# Side-chain preferences of a minibinder against a PqqD family protein

The target was a PqqD family protein from Pseudonocardiaceae. Its site comprised strands with exposed hydrophobic side chains, bordered by charged residues and two loops. All structures and effects on binding were computed, and none was measured.

Target sequence: MSEYYELAEHVVRRPTTSGLTMLFDRRKGVMYELNETASAVVDLLAEGTDGNDELVTALAEQFDADPEEIRGDVQAMLADFTSDGLVAVREAHKVV

Starting sequence of the 91-residue minibinder: NLFNNMGKRFQRFLENIEEKAPDFSPEEIEGAIEDILYMEDLMMEFFERRIEEAGEEDEEEREELRRQMQQLKRMIRRYIRRLRRALRRRQ

Here is the predicted structure of the unmutated complex.
Amino acid sequence: MSEYYELAEHVVRRPTTSGLTMLFDRRKGVMYELNETASAVVDLLAEGTDGNDELVTALAEQFDADPEEIRGDVQAMLADFTSDGLVAVREAHKVV
Amino acid sequence: NLFNNMGKRFQRFLENIEEKAPDFSPEEIEGAIEDILYMEDLMMEFFERRIEEAGEEDEEEREELRRQMQQLKRMIRRYIRRLRRALRRRQ
Repeated sequence: MSEYYELAEHVVRRPTTSGLTMLFDRRKGVMYELNETASAVVDLLAEGTDGNDELVTALAEQFDADPEEIRGDVQAMLADFTSDGLVAVREAHKVV
Repeated sequence: NLFNNMGKRFQRFLENIEEKAPDFSPEEIEGAIEDILYMEDLMMEFFERRIEEAGEEDEEEREELRRQMQQLKRMIRRYIRRLRRALRRRQ
């Protein structure tokens, strides 16, 4: 089952001059400075790469890694983001 | 309190900028200042909502939130001042 992801509406994203992305959860008042991998995931979501397989493929290319070796880590990161309320999960199969 | 949670996370962001600042171009320093001001606005908006939510009957909480707001603003102003000084040296 393919899932699609999007940043939650109450979460503001700011790619910064340092190269790392900051998130601000306007509901909880929590600031997140993302590491390099997490920044890449969030930036891809904002740019329209929001399917699980598409994310894994893009990240593997960006970090010169084997997609099958990183898939679990990517899924775990998305689950953590979802659990923290930073990302929402969608199922848009009937549209795409 | 909000300063101890939100402010400490933002202070770490500011420290990371300062660590990298010696290698920044003037344009990058200007961009960093813009990033800081953007994030400051988001945090101030959050403080204002919390003050509004406290209502008139909890003036003690409102005053404490205002103190934390000002404490965060002073911290941010200190870092921006240092970055602006660094920008002037590169010009």

Binder helix 1 lay across target M22, M31 and E33, while helix 2 ran from the target's T17 loop to its R26 loop. Each design added swaps to the best binder so far, termed the reference, which was initially the starting sequence.

## 1. Y38F/L42D

Y38F/L42D was predicted to impair binding severely and was discarded. In helix 2, F38 kept the tyrosine's contact with target R14 but lost target V12. D42 placed a charge against hydrophobic target V12 and F24, where leucine had been. It also formed a salt bridge with target R14, apparently at the expense of binder D35.

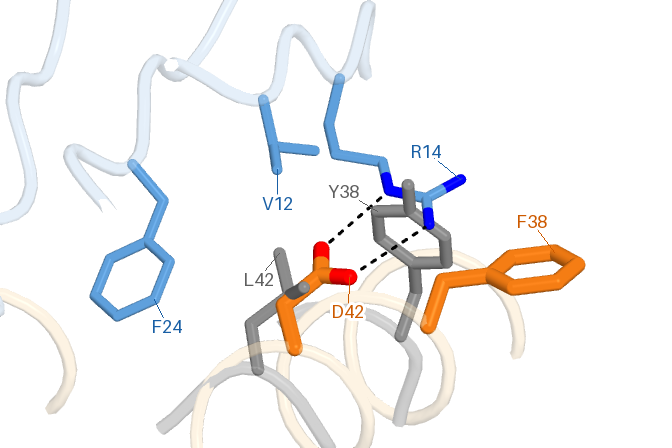
L42D and Y38F beside target V12, R14 and F24, with old side chains gray, new ones orange and target residues blue. In every panel, a dashed line is a polar contact in that particular model; the discussion ignores those that don't recur across predictions.

## 2. F13R/F24L

F13R/F24L was predicted to diminish binding, so the reference stood. In helix 1, F13 had rested against target T16 and M22; arginine kept the latter and paired with target E33. The loop swap F24L removed a contact with target T17, and binder R9 lost its hold on target M31. The new salt bridge seemed insufficient compensation.

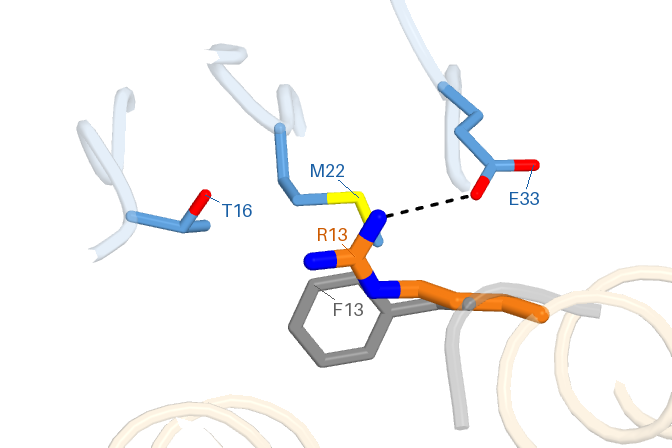
F13R with target T16, M22 and E33.

## 3. R9Y/F13R

R9Y/F13R was predicted to be very harmful and was rejected. Both new helix 1 side chains engaged target E33, while binder N16 lost its hydrogen bond there. Tyrosine lacked R9's bond to the target M31 backbone, and R13 lacked the phenylalanine's packing against target T16 and M22. Contacts with one exposed carboxylate were probably a poor substitute.

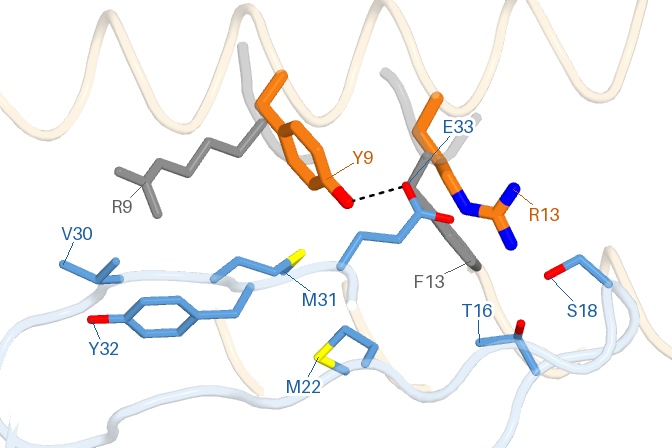
R9Y and F13R among target T16, M22, M31 and E33.

## 4. M39D/R49Q

The helix 2 pair M39D/R49Q was predicted to diminish binding greatly and was dropped. M39 had lain among target R14, M22 and M31. Aspartate formed a salt bridge with the first but left the second, and desolvating a charge in this largely nonpolar setting was probably costly. Q49 also lost the arginine's hydrogen bond to the target R26 backbone.

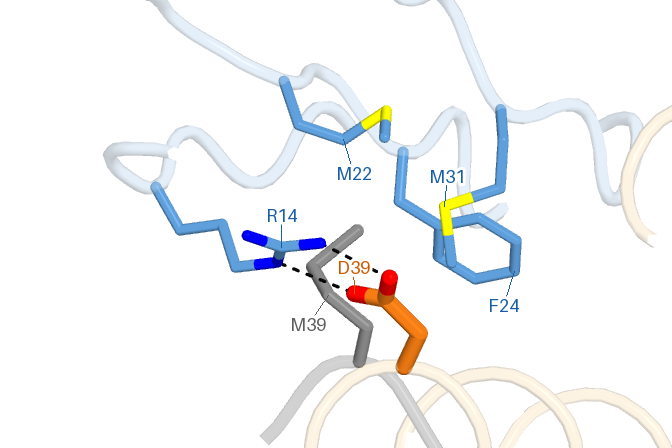
M39D near target R14, M22, F24 and M31.

## 5. E28I/M39L

E28I/M39L was predicted to be harmless but offered no clear gain, leaving the reference unchanged. Leucine preserved the methionine's contacts with target R14, M22 and M31, suggesting that another hydrophobic side chain of similar size could serve. Early in helix 2, I28 only grazed target T17, against which glutamate had packed.

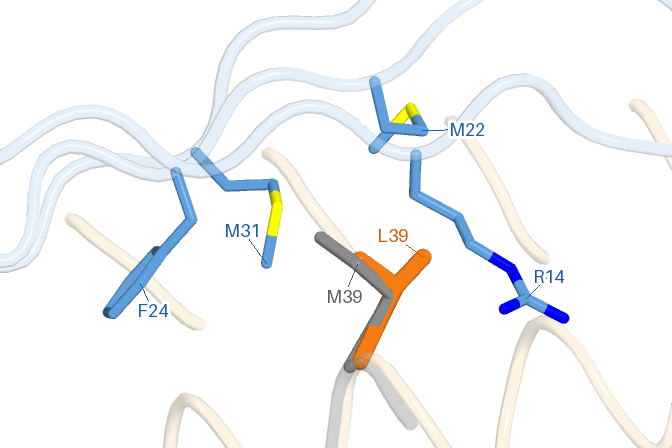
M39L facing target R14, M22, F24 and M31.

## 6. F13E/L42K

F13E/L42K was predicted to impair binding sharply and was set aside. Each swap put a charge in place of a hydrophobic group: E13 retained target M22 but lost T16, and K42 retained target V12 but lost F24. Binder A32 and D35 also each lost a hydrogen bond to target T17. These losses apparently outweighed a new salt bridge between binder R12 and target E33.

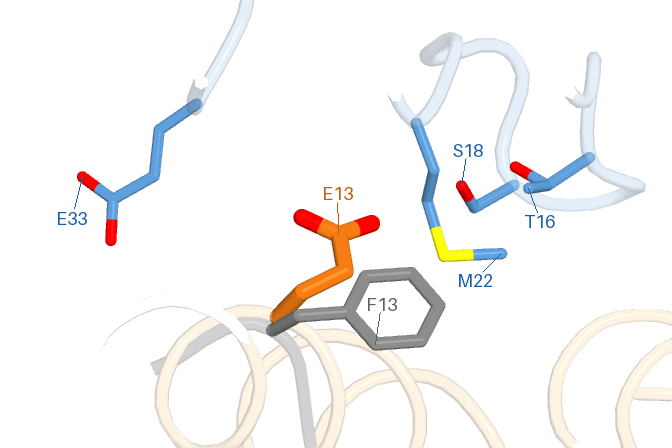
F13E with target T16, S18, M22 and E33.

## 7. R12M/E28L

R12M/E28L was predicted to be highly harmful and was not kept. R12 in helix 1 had made no stable target contact, whereas binder E28 had touched target T17. The variant could not be placed reliably on the target, and these sparse original contacts did not explain so large an effect.

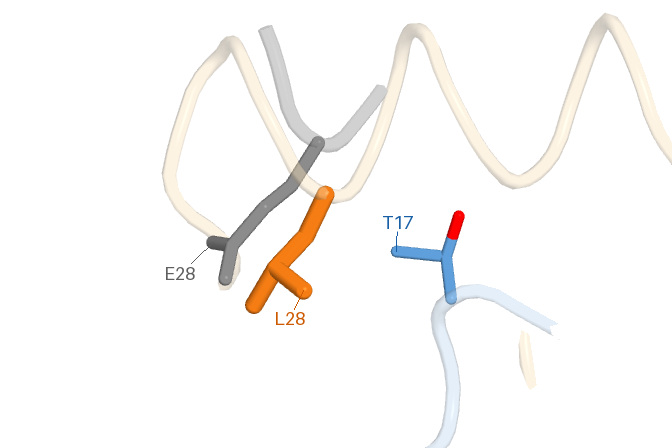
E28L near target T17, with the variant superimposed on the reference pose.

## 8. N16H/D35M

With N16H/D35M, binding was predicted to be greatly diminished, and the reference was retained. D35 in helix 2 had formed a salt bridge with target R14, packed against target T16 and hydrogen-bonded to both backbone and side chain of target T17. Methionine, lacking the carboxylate, merely brushed target R14 and P15. Losing this network plausibly mattered, although H16 also gave up the asparagine's bond to target E33.

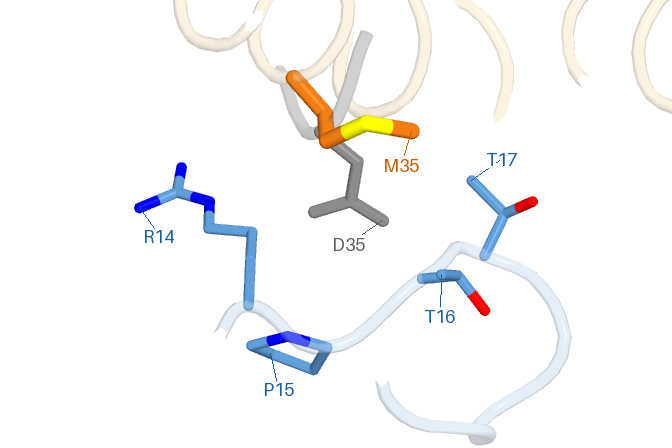
D35M alongside target R14, P15, T16 and T17.

## 9. D35W/L42I

D35W/L42I was predicted to be severely harmful and was discarded. Tryptophan bonded to the target P15 backbone and reached target M22, but reproduced none of the aspartate's interactions. I42 kept target F24 while exchanging target V12 for R26. Binder E28 and A32 both lost target T17, suggesting that helix 2 had shifted.

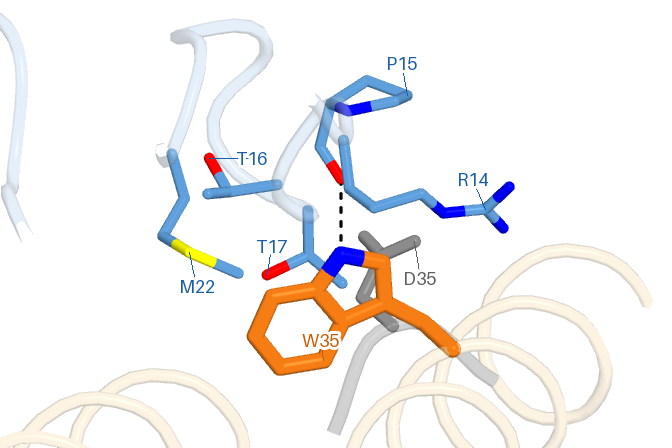
D35W among target R14, P15, T16, T17 and M22.

## 10. A32G/R49L

A32G/R49L was predicted to impair binding heavily and was rejected. The original residues had tied helix 2 to both target loops, A32 through its backbone to target T17 and R49 to the target R26 backbone. No dependable binding pose emerged. Glycine may have loosened the helix, and a leucine side chain cannot donate a hydrogen bond.

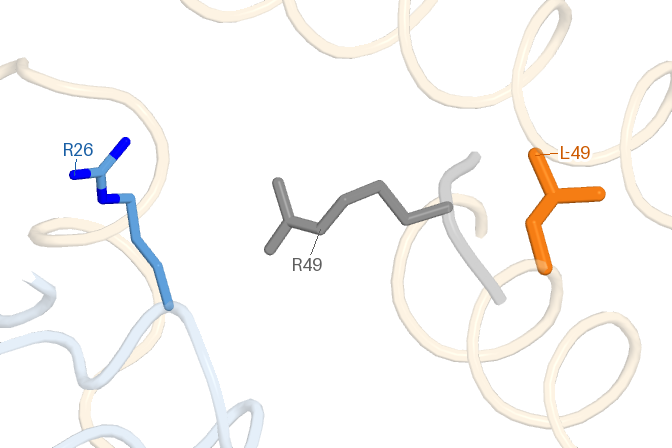
R49L beside target R26, with the variant overlaid on the reference pose.

## 11. E28R/D35G

Binding was predicted to be impaired by E28R/D35G, which was not adopted. R28 scarcely reached target T17, and glycine removed the aspartate's polar network with target R14 and T17. Helix 1 gained contacts with target M22, M31 and E33 but lost two hydrogen bonds. The contacts did not clearly explain why the penalty was milder than in designs 8 and 9.

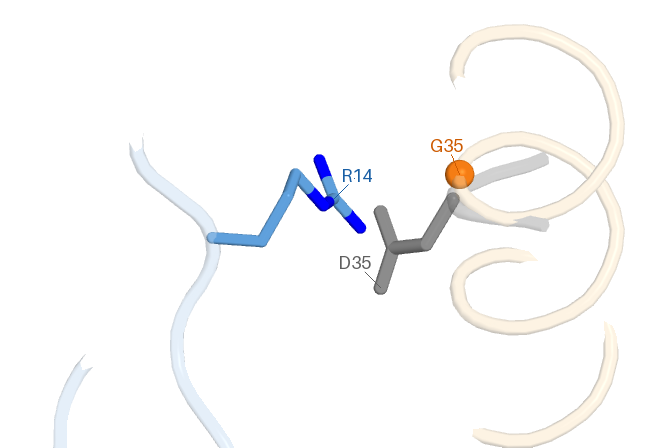
D35G near target R14, with the old binder superimposed on the new pose.

## 12. F10Y/L42Y

F10Y/L42Y was predicted to diminish binding drastically, so the reference remained. F10 in helix 1 had packed against target M31, and binder L42 against target V12 and F24. The modelled complex was too uncertain to assign new contacts. Hydroxyl groups on this nonpolar surface, or extra bulk at position 42, may have been poorly accommodated.

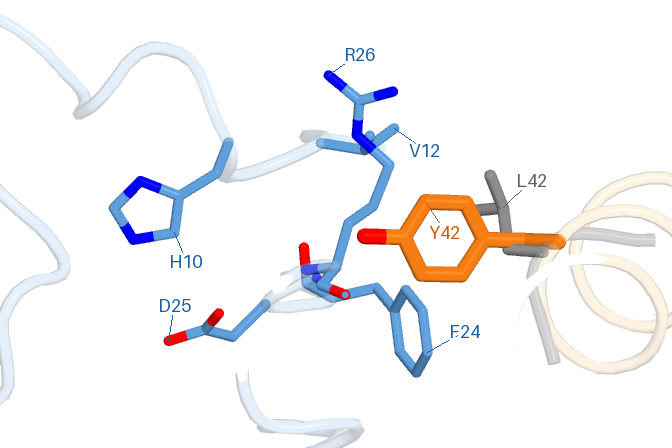
L42Y near target V12, F24 and R26, with the variant placed on the reference pose.

## 13. F13H/L42I

F13H/L42I was predicted to be harmful and was dropped. Histidine kept target M22, lost target T16 and hydrogen-bonded to target E33, again trading nonpolar surface for a polar contact. Isoleucine touched target V12 and F24 as leucine had, although its β-branched shape may have suited the helix less well.

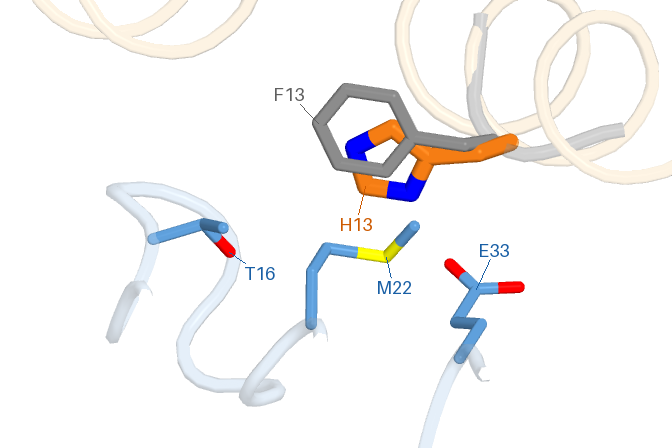
F13H beside target T16, M22 and E33.

## 14. R9Y/R49Y

The double tyrosine swap R9Y/R49Y was predicted to impair binding and was not retained. Y9 still lay against target M31 but made no bond to its backbone, while Y49 lost the bond to target R26 and found no lasting partner. Long, flexible arginines probably reached these backbone groups more readily than rigid rings.

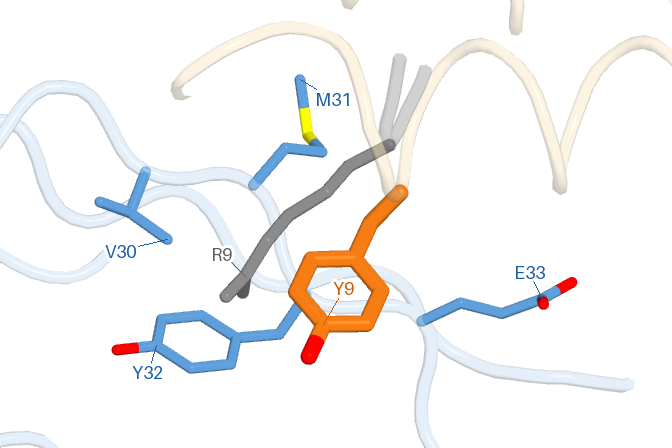
R9Y along target V30, M31, Y32 and E33.

## 15. A32H/Y38F

A32H/Y38F was predicted to improve binding and became the reference. H32 preserved the alanine's backbone hydrogen bond to target T17 and added packing against target T17 and S18, while binder G31 gained its own backbone bond to that threonine. F38 maintained the tyrosine's contacts with target V12 and R14, so the hydroxyl appeared dispensable. Binder F13 lost target T16, and binder N16 its bond to target E33. Closer engagement of the loop may have outweighed these losses, though neither swap was tested alone.

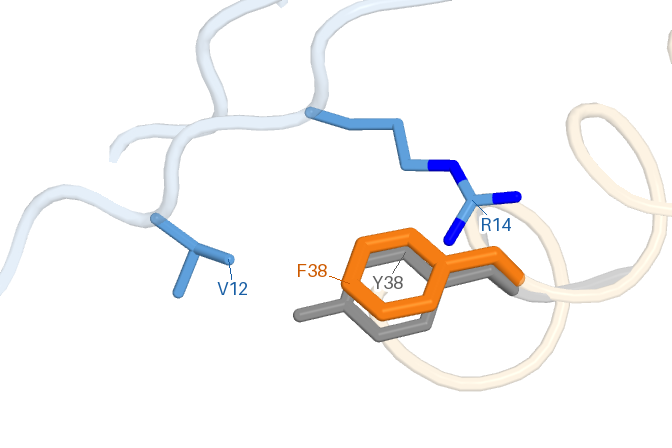
Y38F against target V12 and R14.

## 16. F13W/M43H

Added to A32H/Y38F, F13W/M43H was predicted to boost binding and was carried forward. In the reference, F13 touched target M22 and E33; the larger tryptophan spanned target M22 and M31, and methionines generally pack well against aromatic rings. H43 in helix 2 kept its predecessor's contacts with target F24 and M31. Nearby packing shifted, with binder R9 gaining target V30 and binder M39 exchanging target R14 for F24. Better coverage of the methionines was a plausible explanation, but the two swaps could not be separated.

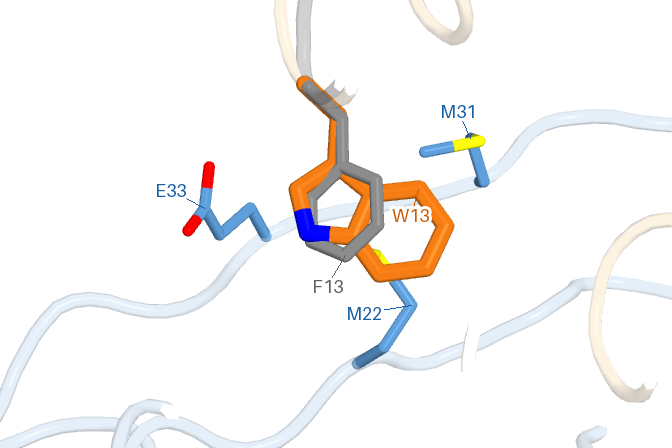
F13W with target M22, M31 and E33.

## Preferences of the target

The best design, F13W/A32H/Y38F/M43H, was predicted to bind far better than the starting minibinder.

Final sequence: NLFNNMGKRFQRWLENIEEKAPDFSPEEIEGHIEDILFMEDLHMEFFERRIEEAGEEDEEEREELRRQMQQLKRMIRRYIRRLRRALRRRQ

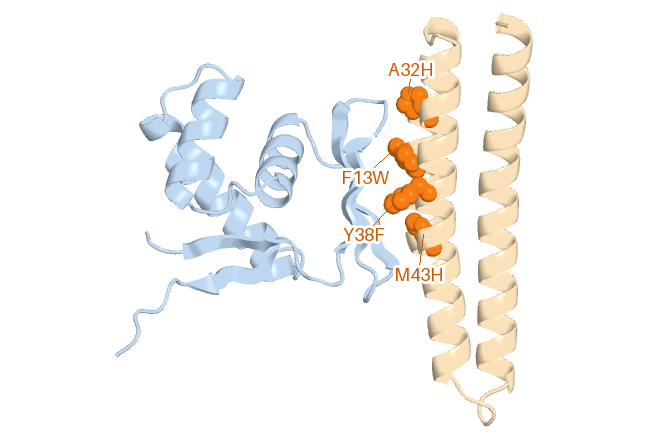
The final complex, with the target pale blue, the binder pale orange and side chains differing from the start shown as orange spheres.

The predictions favored a largely hydrophobic core with polar anchors at its edges, although paired swaps left each position's role an inference. In the core, binder F10 and a large aromatic at position 13 covered target M22 and M31, aided by methionine or leucine at 39. Binder F38, L42 and F46 covered the patch around target V12 and F24, with histidine accommodated at 43.

At the edges, the favored binder kept aspartate at 35 for target R14 and T17, carried histidine at 32 against the adjoining loop, and retained arginines at 9 and 49 to bond to the target backbone. The predictions disfavored designs that placed charges at binder positions 13, 39 or 42, replaced L42, D35 or either anchoring arginine, or introduced glycine into helix 2. New polar contacts with target E33 did not make up for lost packing or anchors.